The target is the C1q domain of the human collagen alpha-2(VIII) chain.

Target sequence: SAHATPAFTAVLTSPFPASGMPVKFDRTLYNGHSGYNPATGIFTCPVGGVYYFAYHVHVKGTNVWVALYKNNVPATYTYDEYKKGYLDQASGGAVLQLRPNDQVWVQMPSDQANGLYSTEYIHSSFSGFLLCPT

Starting binder: SRLRELLRLLKELAAQDQNSELLKAVIDVSEDYFRRVEAAGGESEAAERQLAQFYPIIRRIYDKVLRRALAQ

Structure prediction before any mutation:
């Protein structure tokens, strides 16, 4: 169909975003229904339903601890250790049932594990899409 | 709850060992969780179940921290 499905992929193009707030994946590869806002890092559900979300983050400098949040409540956590001389990637995700205007984002809850890394050419990313409307 | 008591113990151990980045991160993540659960109306079994995926990581860190404290 020609109708866009709620779906997005966003990448981060700069290193070491701030902890304690949504990570702002600043460049969208796709952003159907404009549910993802690159200025805030937040996906706002445009159509109620069951969604899949995934994130992939690179680790450098310090360890990384990220969580996927739904409406300010953490749903799942991912942790990885930085190894000097390596650039590692950690990933996580979840299937979530959302109502219109529910919000989902990726955030580092601690500045003691904030080694989330990206550059212009090495991207951490955040994606989500509607599996089934409800 | 068991997680609150673990947090209290980890804070006491952290006061004795300021170089443990992992311990400090566990404290931060646990405190962030409790603040958000409290803001959402308190401690419920549902909130504890959502944190259950976090328990194995906390348990491993607690065991590591406790072993370090006992070795000192």

All structures and effects on binding described here are computed predictions, plausible but not measured.

## Variant 1: positions 26 and 50

The binder takes alanine in place of Val26 in helix 2 and glutamate in place of Gln50 in helix 3. Predicted binding is essentially unchanged. Neither version docks reliably, so there are no contacts to compare, and the start remains the working design.

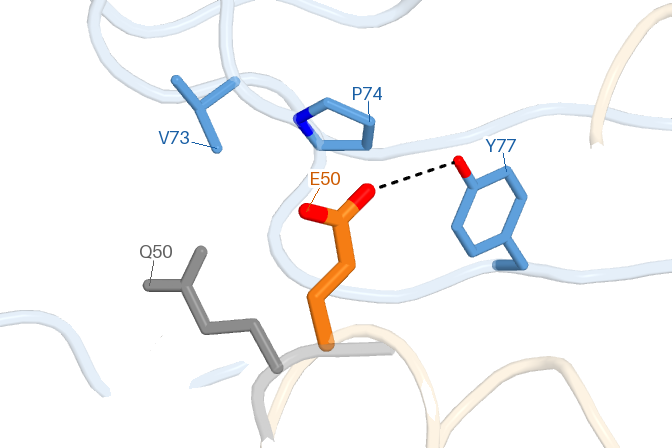
Glutamate in place of Gln50 near target Val73, Pro74 and Tyr77, with the old side chain gray, the new one orange and target residues blue. Dashes in these pictures mark polar contacts in a single prediction; the text follows the consensus of the predictions, so the two can differ.

## Variant 2: position 54

Leucine in place of Phe54, in helix 3, has a neutral predicted effect. Trading the aromatic ring for a smaller, branched side chain does not by itself settle the binder on the target.

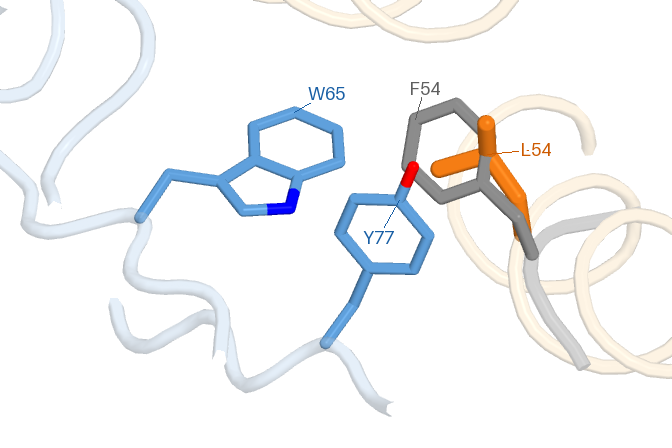
Leucine in place of Phe54, with target Trp65 and Tyr77.

## Variant 3: positions 9, 28 and 53

Each helix gets one mutation: glutamate in place of Leu9, glutamate in place of Asp28 and alanine in place of Gln53. The set is predicted to diminish binding. With placement still uncertain, contacts cannot say why.

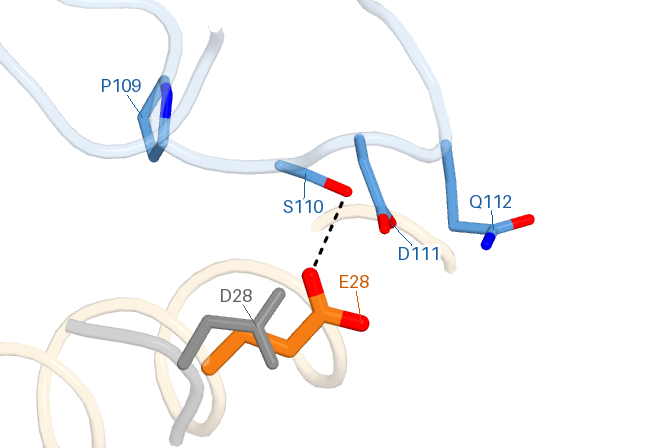
Glutamate in place of Asp28 near target Pro109 to Gln112, with the old binder overlaid on the new pose.

## Variant 4: position 58

Valine in place of Ile58 leaves predicted binding about level. Helix 3 loses a single carbon, and the binder still lacks a dependable orientation.

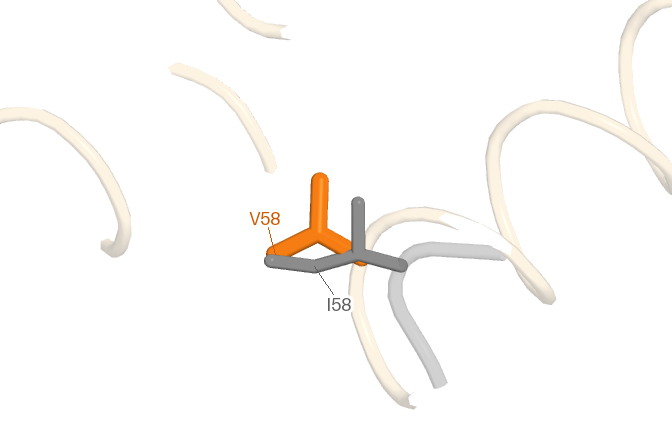
Valine in place of the binder's Ile58.

## Variant 5: positions 22, 28 and 51

Helix 2 takes alanine in place of Leu22 and glutamate in place of Asp28, while helix 3 takes glutamate in place of Leu51. The predicted effect is negative. Two hydrophobic leucines are gone, but no trustworthy interface links that to the result.

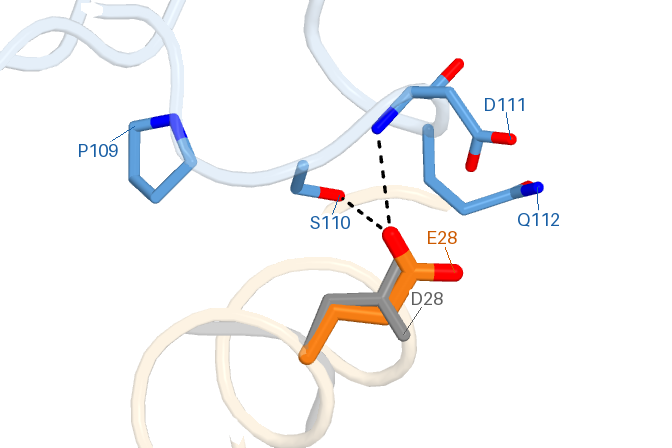
Glutamate in place of Asp28, with target Pro109 to Gln112.

## Variant 6: positions 28, 50 and 54

This variant combines glutamate in place of Asp28, glutamate in place of Gln50 and leucine in place of Phe54. The modelled interface improves, making this the working design.

The binder now has a defined placement. Its Glu28 hydrogen-bonds to target Ser110, despite the nearby negative charge of target Asp111. Binder Glu50 rests against target Tyr77 and hydrogen-bonds to it, while Leu54 meets the rings of target Trp65 and Tyr77. Glutamate reaches farther than aspartate, and leucine suits an aromatic surface. Each mutation has appeared before without a gain, so the benefit probably depends on combining them.

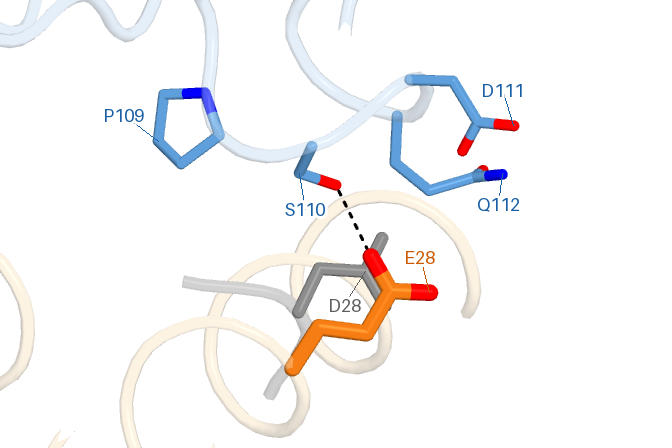
Glutamate in place of Asp28, with target Ser110, Asp111 and their neighbours.

## Variant 7: position 24

With asparagine in place of Lys24 in helix 2, predicted binding is sharply reduced. The lysine lies against target Gln112, and without it the docking becomes uncertain. Asparagine is shorter and a poorer helix former, either of which could be responsible.

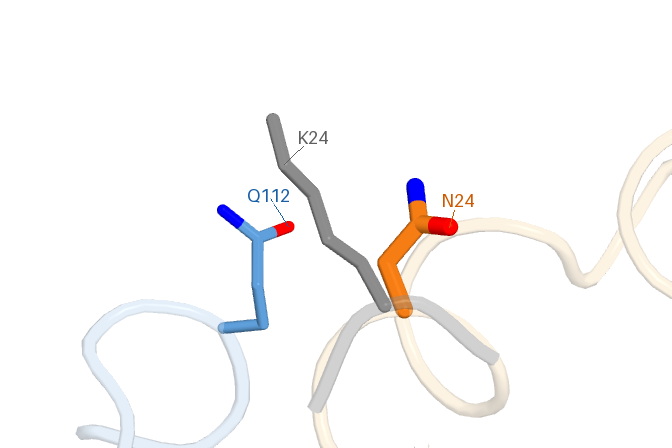
Asparagine in place of Lys24, with target Gln112.

## Variant 8: positions 21 and 26

Lysine in place of Glu21 and alanine in place of Val26, both in helix 2, are predicted to boost binding greatly. Both join the working design.

Binder Lys21 settles against target Gln112, which the glutamate only grazed, while Ala26 gives up most of valine's contact with target Trp65. Elsewhere, binder Arg60 gains a salt bridge to target Glu81 and Glu28 packs against target Ser110, though Val29 leaves target Tyr77. Better reach and less crowding may both help, but the two mutations cannot be separated here.

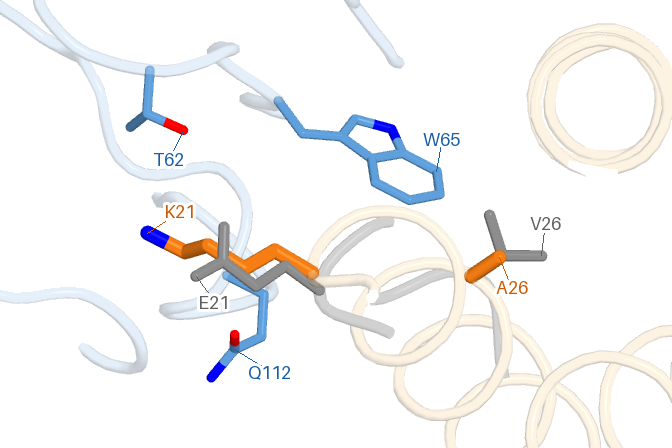
Lysine in place of Glu21 and alanine in place of Val26, with target Thr62, Trp65 and Gln112.

## Variant 9: position 58

Alanine in place of Ile58 makes little predicted difference and is not kept. Binder positions 58 and 54 lose their packing with target Trp65, and Arg60 loses its salt bridge. New contacts from binder Val29 and Ile57 to target Tyr77 may compensate.

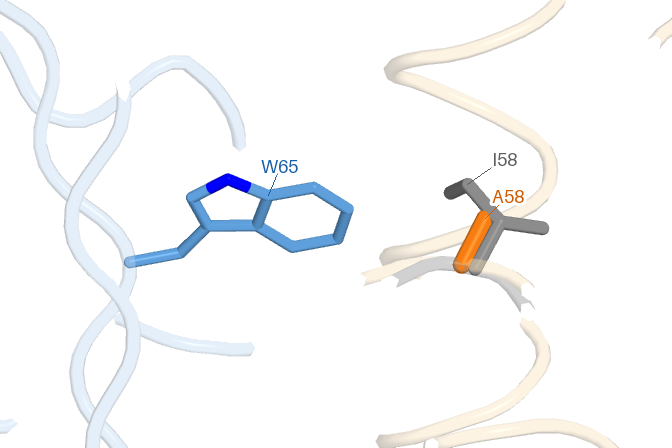
Alanine in place of Ile58, with target Trp65.

## Variant 10: positions 22 and 58

With glutamine in place of Leu22 and lysine in place of Ile58, the modelled interface deteriorates badly. The leucine touched target Asn63 and the isoleucine target Trp65, but the variant has no reliable placement. A charge in the hydrophobic packing around that tryptophan is a plausible cause, though the glutamine may contribute.

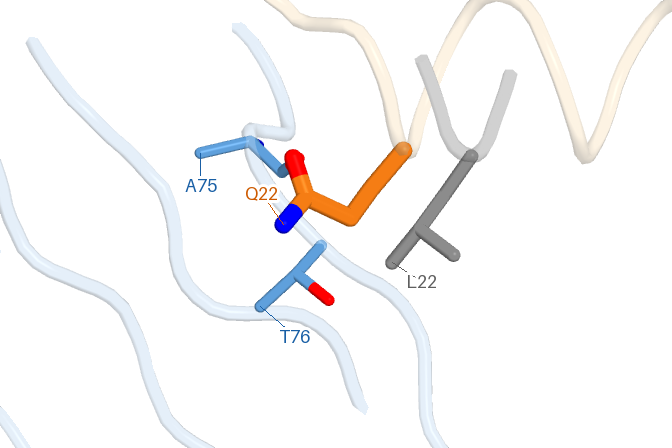
Glutamine in place of Leu22 near target Ala75 and Thr76, with the old binder overlaid on the new pose.

## Variant 11: position 54

Isoleucine in place of Leu54 reduces predicted binding. Leucine spans target Trp65 and Tyr77, whereas isoleucine reaches only the tyrosine. Binder Lys21 also loses its packing with target Gln112. Leucine and isoleucine are isomers, so shape appears to matter here: isoleucine branches closer to the backbone.

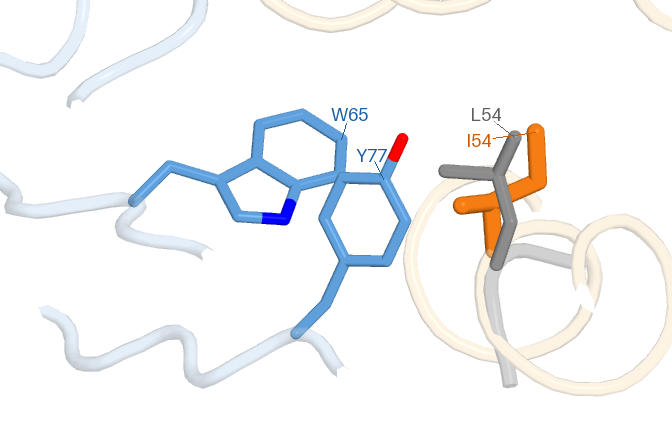
Isoleucine in place of Leu54, with target Trp65 and Tyr77.

## Variant 12: position 58

Valine in place of Ile58 returns on the current working design. The predicted effect is positive, and the mutation is kept. Valine preserves the contact with target Trp65, and binder Val29 regains target Tyr77, although Glu28 packs less against target Ser110. The smaller side chain may let the helices sit better, an advantage perhaps unavailable to the poorly docked variant 4.

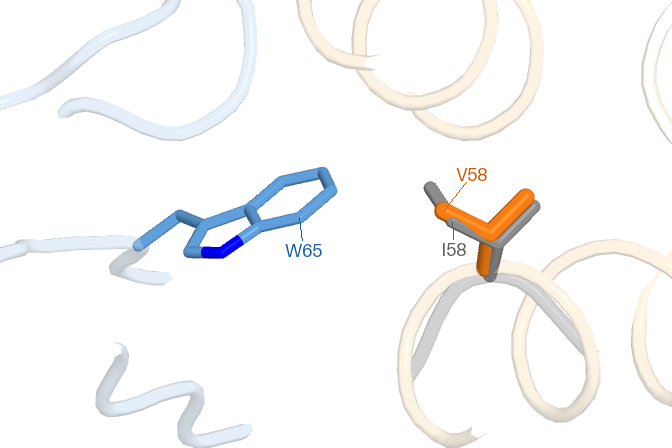
Valine in place of Ile58, with target Trp65.

## Variant 13: positions 2 and 64

Lysine in place of Arg2 in helix 1 and glutamate in place of Lys64 in helix 3 are predicted to diminish binding severely.

Position 2 has no lasting target contact either way. Binder Lys64, however, forms a salt bridge with target Glu81 that glutamate cannot, making the charge reversal the likelier cause. Binder Glu50 and Gln53 also lose hydrogen bonds to target Tyr77 and Ala75, respectively, while Asp32 picks up target Tyr69 and Pro109.

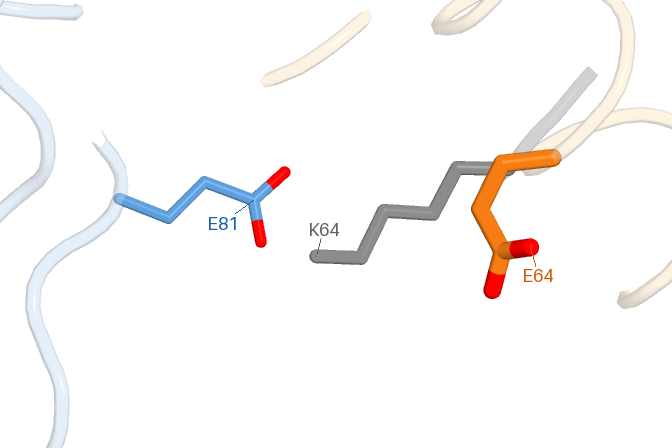
Glutamate in place of Lys64, with target Glu81.

## Variant 14: positions 3, 43 and 58

The mutations are isoleucine in place of Leu3 in helix 1, methionine in place of Glu43 in a loop and alanine in place of Val58. Predicted binding holds about steady, and none is kept.

The first two make no stable target contact, and alanine only brushes target Trp65, where valine packed. Binder Lys21, Ala25 and Glu50 lose contacts while Glu28 and Asp32 gain some, perhaps evening things out.

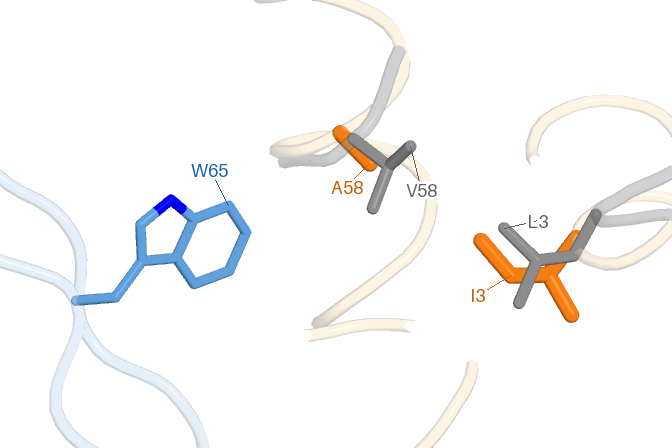
Alanine in place of Val58 and isoleucine in place of Leu3, with target Trp65.

## Variant 15: positions 22 and 51

With alanine in place of Leu22 and glutamate in place of Leu51, predicted binding is improved, and both enter the working design. The contacts do not explain it: before and after, position 22 skims target Asn63 and Tyr79, and position 51 has no steady partner. The same pair was part of the unfavorable variant 5, suggesting that its effect depends on the surrounding sequence.

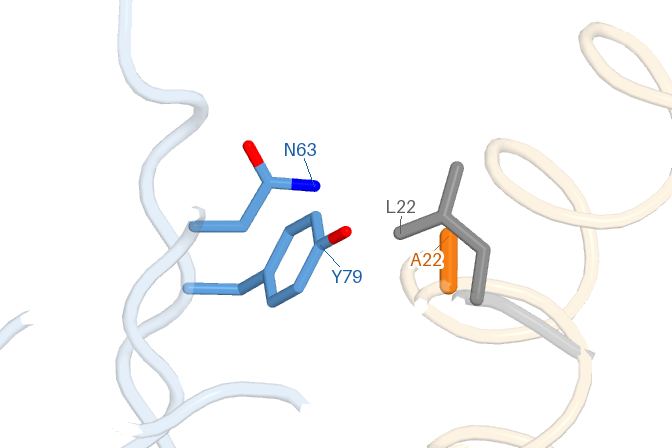
Alanine in place of Leu22, with target Asn63 and Tyr79.

## Variant 16: positions 24 and 53

Leucine in place of Lys24 and asparagine in place of Gln53 have a roughly neutral predicted effect and are not adopted.

Leucine keeps the contact with target Gln112, hinting that position 24 needs a carbon chain more than a charge. Binder Asn53 retains glutamine's hydrogen bond to the backbone of target Tyr77 but loses those to Ala75 and Thr76. Binder Ala26 and Glu28 gain packing, while Arg60 loses its salt bridge.

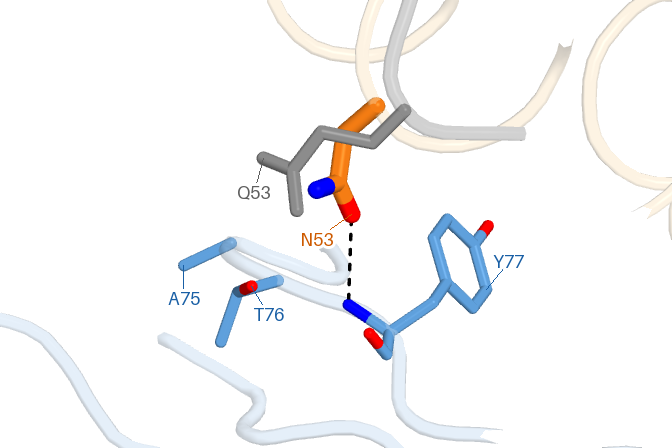
Asparagine in place of Gln53, with target Ala75, Thr76 and Tyr77.

## Variant 17: positions 21 and 57

Isoleucine in place of Lys21 comes with arginine in place of Ile57 in helix 3. The predicted effect is strongly negative.

Binder Ile21 hardly reaches target Gln112. Ile57 packed against target Trp65 and Tyr79, whereas arginine contacts Trp65 and Tyr77 and bonds to the latter's backbone. Binder Gln53 loses its bonds to the target backbone, possibly displaced by the arginine, and Ala25 leaves target Trp65. New polar contacts from binder Arg60 and Arg68 apparently cannot compensate.

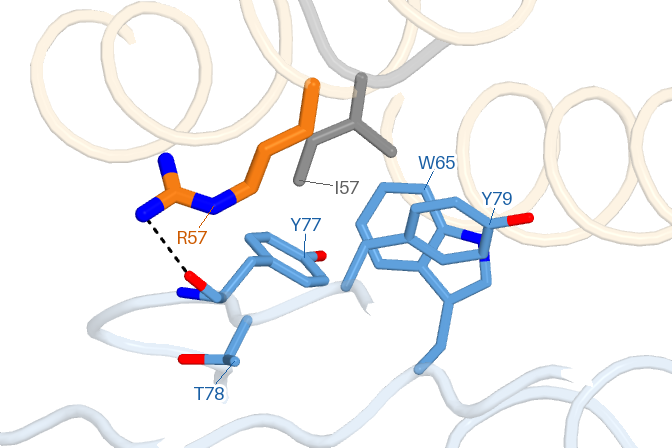
Arginine in place of Ile57, with target Trp65, Tyr77, Thr78 and Tyr79.

## Variant 18: positions 21, 28 and 57

The binder takes leucine in place of Lys21, leucine in place of Glu28 and tyrosine in place of Ile57. The modelled interface deteriorates steeply, leaving no dependable docking. Leu28 cannot make glutamate's hydrogen bond to target Ser110, tyrosine may crowd target Trp65 and Tyr79, and Leu21 may fit target Gln112 less well. Any of these could contribute.

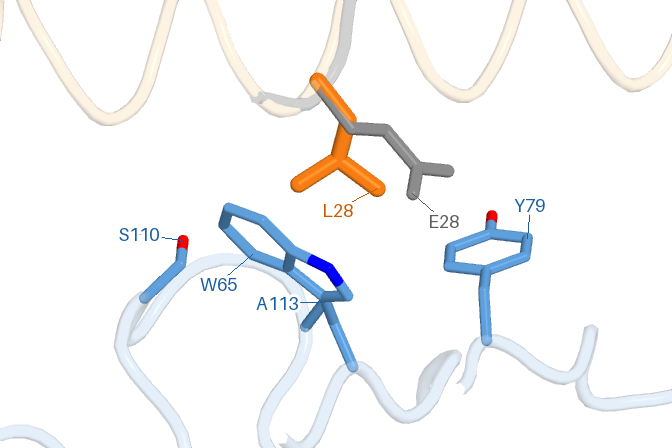
Leucine in place of Glu28 near target Trp65, Tyr79, Ser110 and Ala113, with the old binder overlaid on the new pose.

## What this target wants

The best design is variant 15, with predicted binding far above the start. It also carries the mutations of variants 6, 8 and 12.

Final binder: SRLRELLRLLKELAAQDQNSKALKAAIEVSEDYFRRVEAAGGESEAAEREEAQLYPIVRRIYDKVLRRALAQ

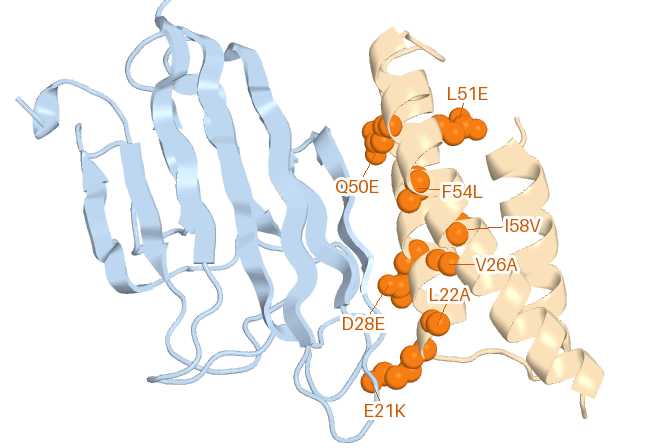
The final complex, with the target pale blue, the binder pale orange and side chains that differ from the start as orange spheres.

The predictions favor small to medium aliphatic side chains over the target's aromatic patch of Trp65, Tyr77 and Tyr79. Binder Ala25, Val29, Leu54, Ile57 and Ile61 cover it from helices 2 and 3. Fit appears to matter, with leucine preferred to isoleucine at 54 and valine to isoleucine at 58, where alanine is also tolerated.

Around the patch, they favor long polar side chains: binder Lys21 and Lys24 against target Gln112, Glu28 bonded to target Ser110, and Glu50 and Gln53 bonded to the target strand from Ala75 to Tyr77. Binder Arg60 and Lys64 supply positive charge opposite target Glu81.

They disfavor asparagine at binder position 24. Less certainly, since these mutations came with others, they also argue against a negative charge at 64, a hydrophobic residue at 21 or 28, and charged or bulky side chains at 57 and 58.